# Minibinder mutations against a DUF1772 protein

The target is a DUF1772 domain-containing protein from Dothideomycetidae.

Target sequence: MDNSTSVATARFVGIVFPTLYAGFTASDSLTFVEPIVNHASSQKVMAKQWLNGYQYGPLWVPPLVAPGTLANVYLALSAPEPFQRSLYITAAMGIFSILPITFFYMEPGINGATKWKVQTLLKDEGFNMEDTSIWYPSAHRHGSTQASRQWAEETDMKDLILFWRRVNNFRWVLALSAVALSGYATFAHLR

Starting binder: KKRKLTESEKFAILFLAYFEVMMSDDILEGFRDLGTIIQELDNFDDDEDAEDLFRRVRRVLRRR

All structures and binding outcomes here are computed predictions, not measurements.

## Round 1: D42M

Problem: In the binder's second helix, D42 touches the target's F83 and Y184 and hydrogen-bonds to the latter. How does methionine compare?

Solution: Predicted binding is weaker, so the starting design remains the incumbent. The variant cannot be placed reliably, perhaps because methionine cannot replace the carboxylate's hydrogen bond.

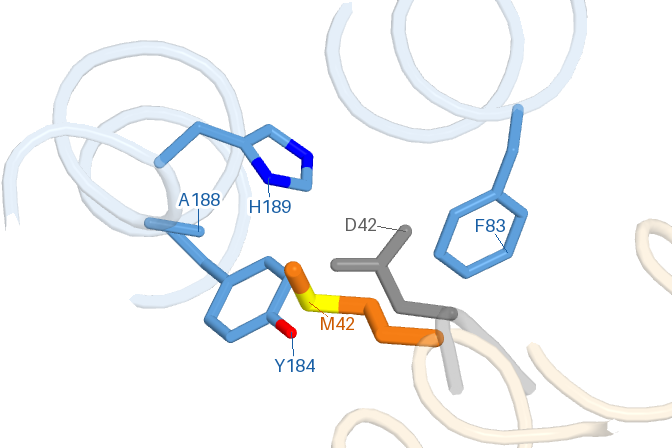
D42M overlaid near target F83, Y184, A188 and H189, with the old side chain gray, the new one orange and target residues blue. Each close-up shows one of several predicted models, with close polar atoms joined by dashes; the text goes by what most predictions agree on, which may be fewer bonds.

## Round 2: E7D and L41Q

Problem: Binder E7, in the first helix, rests against target P82, and binder L41, in the second, meets target F83. What happens when the acid shortens and the leucine becomes glutamine?

Solution: The pair comes out behind in the prediction and is dropped. Its docking is uncertain. A polar amide may suit the target's aromatic ring poorly, but the two mutations' effects cannot be separated.

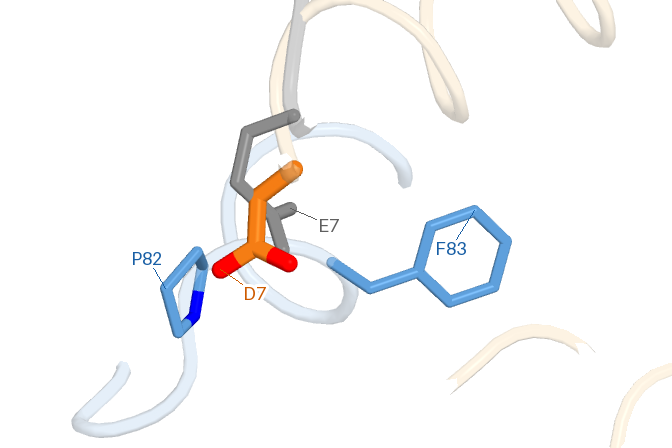
E7D overlaid on the incumbent's pose, beside target P82 and F83.

## Round 3: Q39L

Problem: Q39, in the binder's second helix, lies against target Y184. What does leucine do here?

Solution: Q39L is predicted to boost binding greatly and joins the incumbent. Leucine touches the same tyrosine, so the gain probably comes from a better match between a nonpolar side chain and the ring.

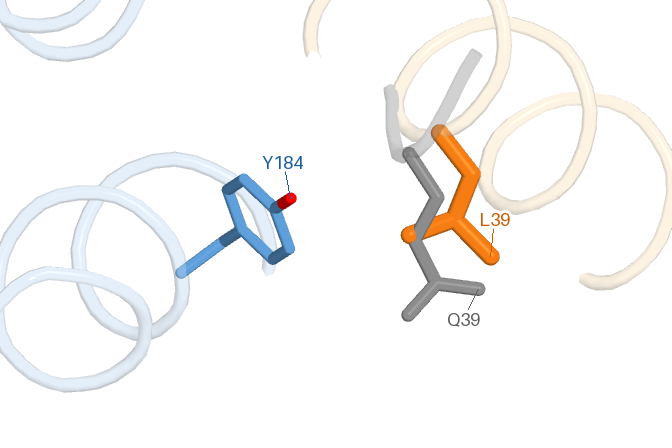
Q39L beside target Y184.

## Round 4: F19L and L39V

Problem: In the incumbent, first-helix F19 contacts target L174, while L39 contacts target Y184. Can smaller hydrophobic residues do both jobs?

Solution: The variant is far inferior by the score, and neither mutation is kept. No dependable binding arrangement emerges. The smaller side chains may fall short of their partners, though either could be responsible.

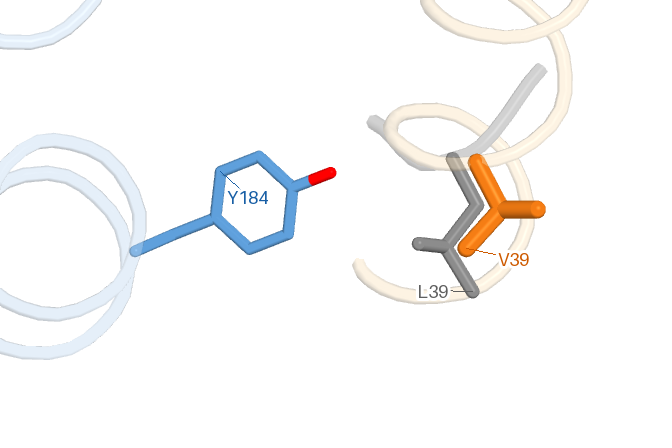
L39V overlaid on the incumbent's pose, next to target Y184.

## Round 5: E7A

Problem: Binder E7 touches target P82. What follows when alanine removes its charge and most of its length?

Solution: Predicted binding is much weaker, and E7 stays. The model cannot settle on a placement. A proline contact hardly explains so large a loss, which suggests that the charge may matter.

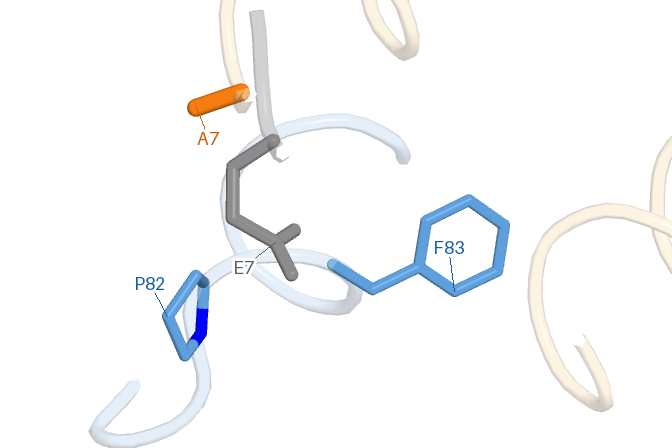
E7A with target P82 and F83.

## Round 6: I38V

Problem: I38, in the binder's second helix, sits against target L181 and Y184. How does valine, similarly branched but one carbon smaller, fare?

Solution: It comes out far behind in the prediction and is discarded. The complex is too uncertain to read contacts from, but this hydrophobic patch plausibly needs isoleucine's full reach.

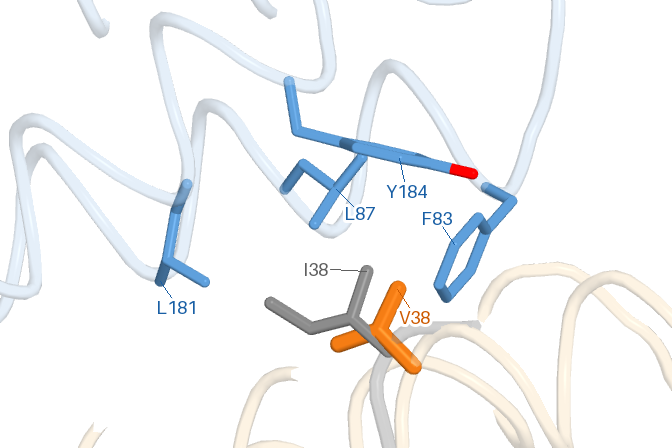
I38V overlaid on the incumbent's pose, among target F83, L87, L181 and Y184.

## Round 7: K10R and M22A

Problem: Along the binder's first helix, K10 touches target F83 and M22 touches target L174. What is the effect of arginine at the former and alanine at the latter?

Solution: Predicted binding is stronger, and both mutations enter the incumbent. Each new residue keeps its predecessor's partner. Arginine's flat guanidinium group may suit the aromatic ring, or alanine may let the helix sit closer, but neither can be credited alone.

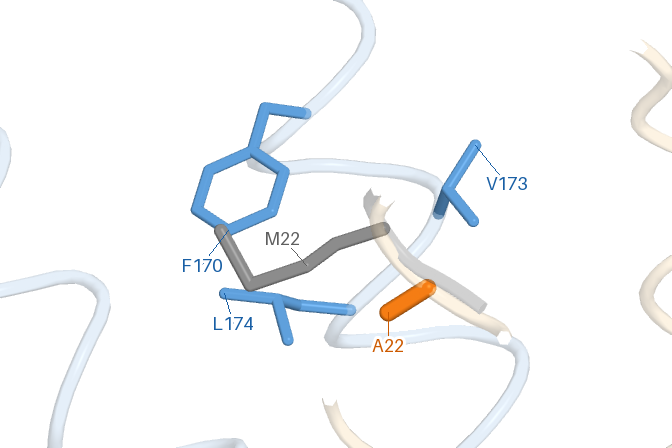
M22A near target F170, V173 and L174.

## Round 8: F19N

Problem: Binder F19 leans on target L174. How does a small, polar asparagine perform in its place?

Solution: F19N is predicted to diminish binding sharply, so phenylalanine remains. The variant has no trustworthy docked position. An amide probably offers too little nonpolar surface and is costly to bury beside leucine.

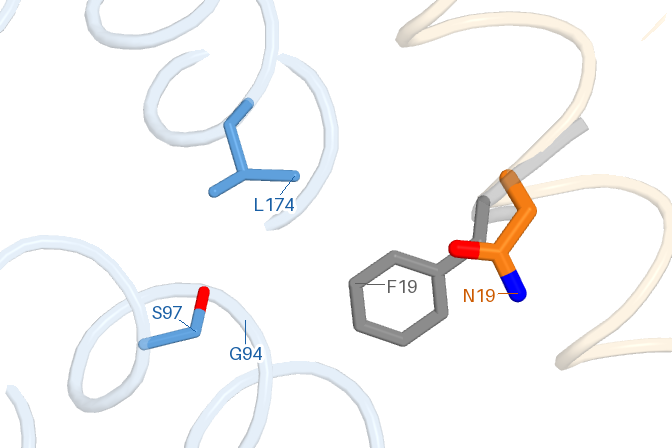
F19N with target G94, S97 and L174.

## Round 9: Y18E

Problem: Y18, in the binder's first helix, touches target T90, G94, L174, S177, A178 and L181, and hydrogen-bonds to the L174 backbone. What happens with glutamate?

Solution: Y18E comes out ahead in the prediction and is carried forward. Glutamate touches only target L174 and L181. Elsewhere, binder E7 gains a salt bridge to target R85, binder F11 trades target S86 for T90 and M93, and binder L34 loses target L181.

A charge beside leucines is not an obvious advantage. More likely, removing the bulky ring lets the helix settle differently, improving contacts farther along it.

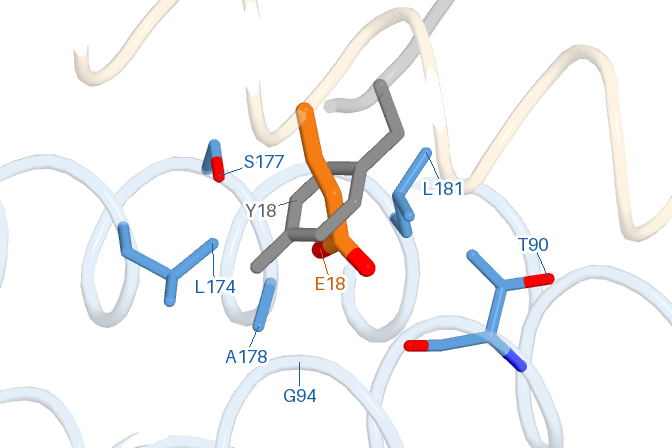
Y18E among target T90, G94, L174, S177, A178 and L181.

## Round 10: R10F

Problem: Binder R10 lies against target F83. How does pairing that ring with another phenylalanine work out?

Solution: By the score, R10F is far inferior, and arginine is retained. The new ring still meets target F83, but binder F15 loses target T90. A rigid ring may disturb the helix's fit where flexible, positively charged lysine or arginine is accommodated.

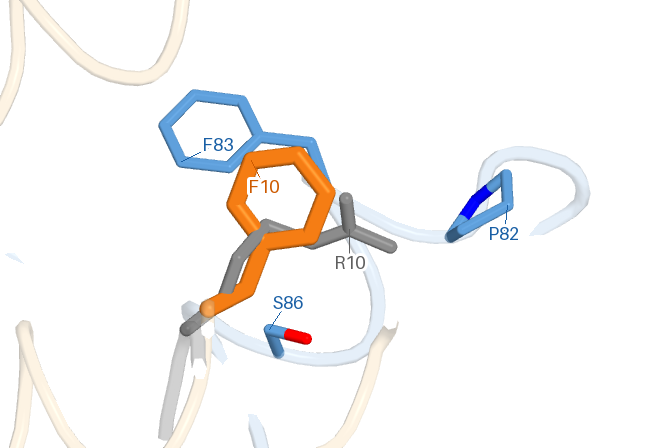
R10F beside target P82, F83 and S86.

## Round 11: F19M

Problem: Binder F19 now reaches target S97, F170 and L174. What does flexible, nonpolar methionine change?

Solution: Predicted binding is about the same, and the incumbent keeps F19. Methionine holds target F170 and L174 but not S97, while binder A22 loses target V173. Given the asparagine result, hydrophobic reach seems more important here than aromaticity.

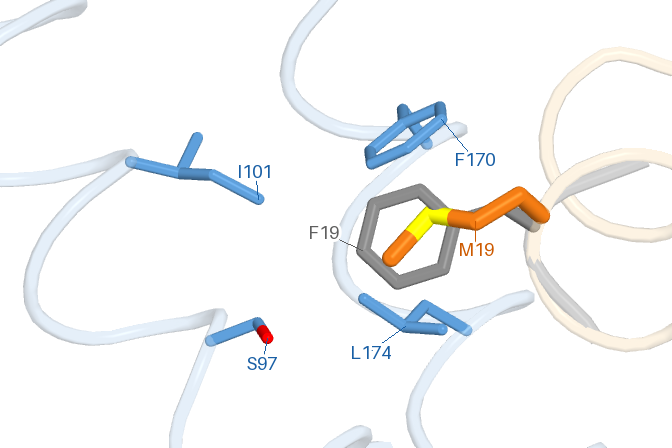
F19M with target S97, I101, F170 and L174.

## Round 12: E7D

Problem: Binder E7 now forms a salt bridge with target R85. What does shortening it to aspartate do, this time as a lone mutation?

Solution: The two designs are roughly level in the prediction, so E7 stays. Aspartate preserves the salt bridge, although binder F11 loses target I89. Alongside the alanine result, this suggests that charge matters more than length.

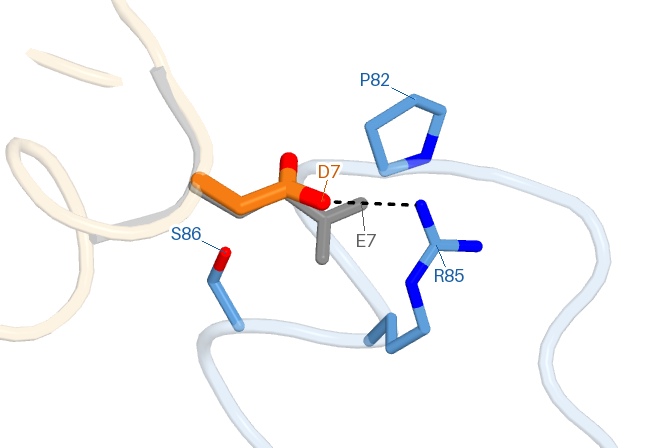
E7D near target P82, R85 and S86.

## Round 13: L14H

Problem: L14, in the binder's first helix, nestles against target S86, L87 and T90. How does histidine suit this partly polar patch?

Solution: Binding is predicted to be much weaker, and the mutation is set aside. The binder's placement becomes unreliable. Histidine's flat, polar ring may fit poorly or find no hydrogen-bond partner, despite the nearby hydroxyl groups.

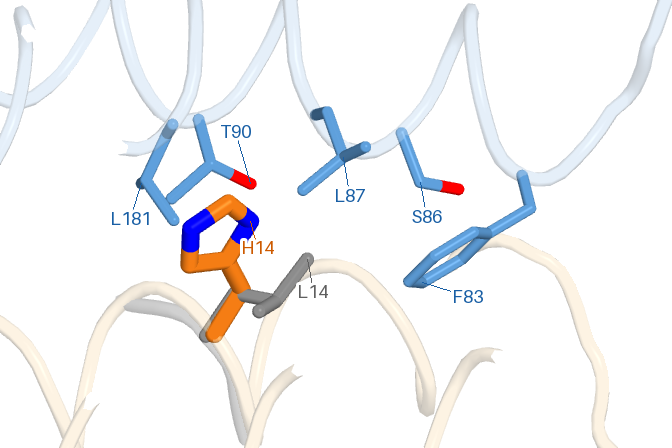
L14H overlaid on the incumbent's pose, among target F83, S86, L87, T90 and L181.

## Round 14: L41R

Problem: Binder L41 contacts target F83, the ring that binder R10 also touches. What does arginine do at this position?

Solution: L41R falls far behind in the prediction, leaving the incumbent unchanged. No convincing complex is modelled. This approach to the ring probably needs a nonpolar residue, a reading consistent with the earlier pair containing L41Q.

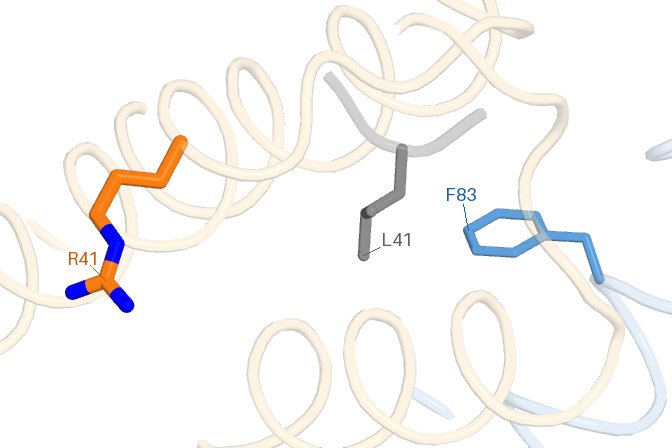
L41R overlaid on the incumbent's pose, beside target F83.

## Round 15: D42I

Problem: Binder D42 still touches target F83 and Y184, with a hydrogen bond to the tyrosine. How does branched, hydrophobic isoleucine compare?

Solution: D42I is predicted to diminish binding and is not adopted. Isoleucine touches both rings but makes no hydrogen bond. Binder L34 gains target L181, while binder F31 and L39 lose target V173 and Y184, respectively. As with methionine, nonpolar contact apparently cannot make up for the lost polar interaction.

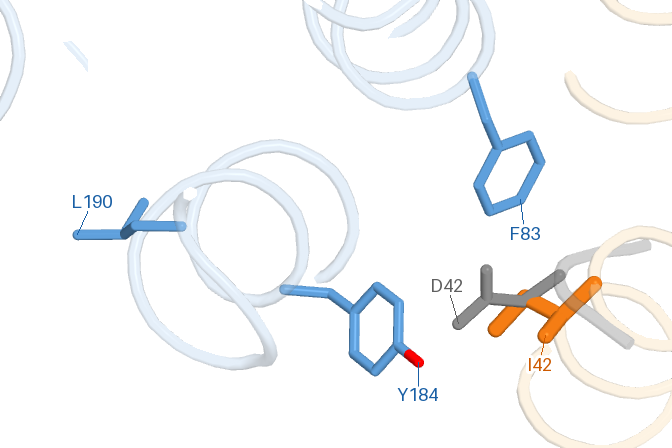
D42I with target F83, Y184 and L190.

## The final design

The best design is the incumbent from round 9, carrying K10R, Y18E, M22A and Q39L. Its predicted binding is far stronger than the starting binder's, and its interface is modelled with confidence.

Final sequence: KKRKLTESERFAILFLAEFEVAMSDDILEGFRDLGTIILELDNFDDDEDAEDLFRRVRRVLRRR

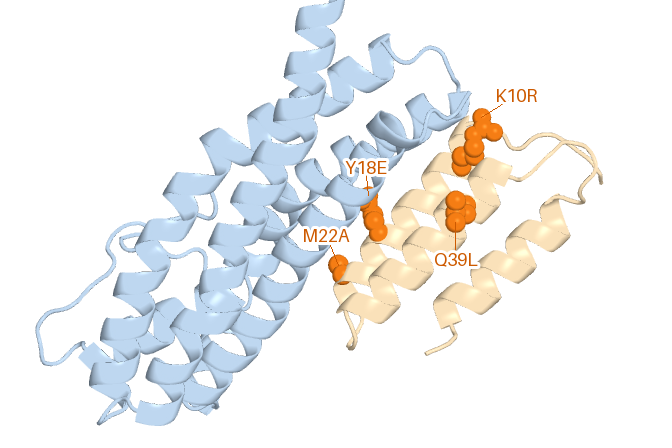
The final complex, with the target pale blue, the binder pale orange and side chains that differ from the start as orange spheres.

## What this target wants from a binder

The predictions favor a largely hydrophobic face built from two helices. On the binder's first helix, F11, L14 and F15 cover the target's S86 to M93 stretch, while position 19 suits a long nonpolar residue, phenylalanine or methionine, against target F170 and L174. On the second, I38, L39 and L41 supply aliphatic surface for target L181, Y184 and F83. Binder I27, F31 and L34 also make contact but are untested.

Two polar interactions appear valuable: an acid at binder position 7 paired with target R85, and binder D42 hydrogen-bonded to target Y184. Glutamate is favored over tyrosine at binder position 18, and R10 and A22 are supported as a pair.

In the binder, the predictions argue against polar replacements at 14, 19 and 41, a shorter side chain at 38, phenylalanine at 10, and nonpolar substitutes for the acids at 7 and 42.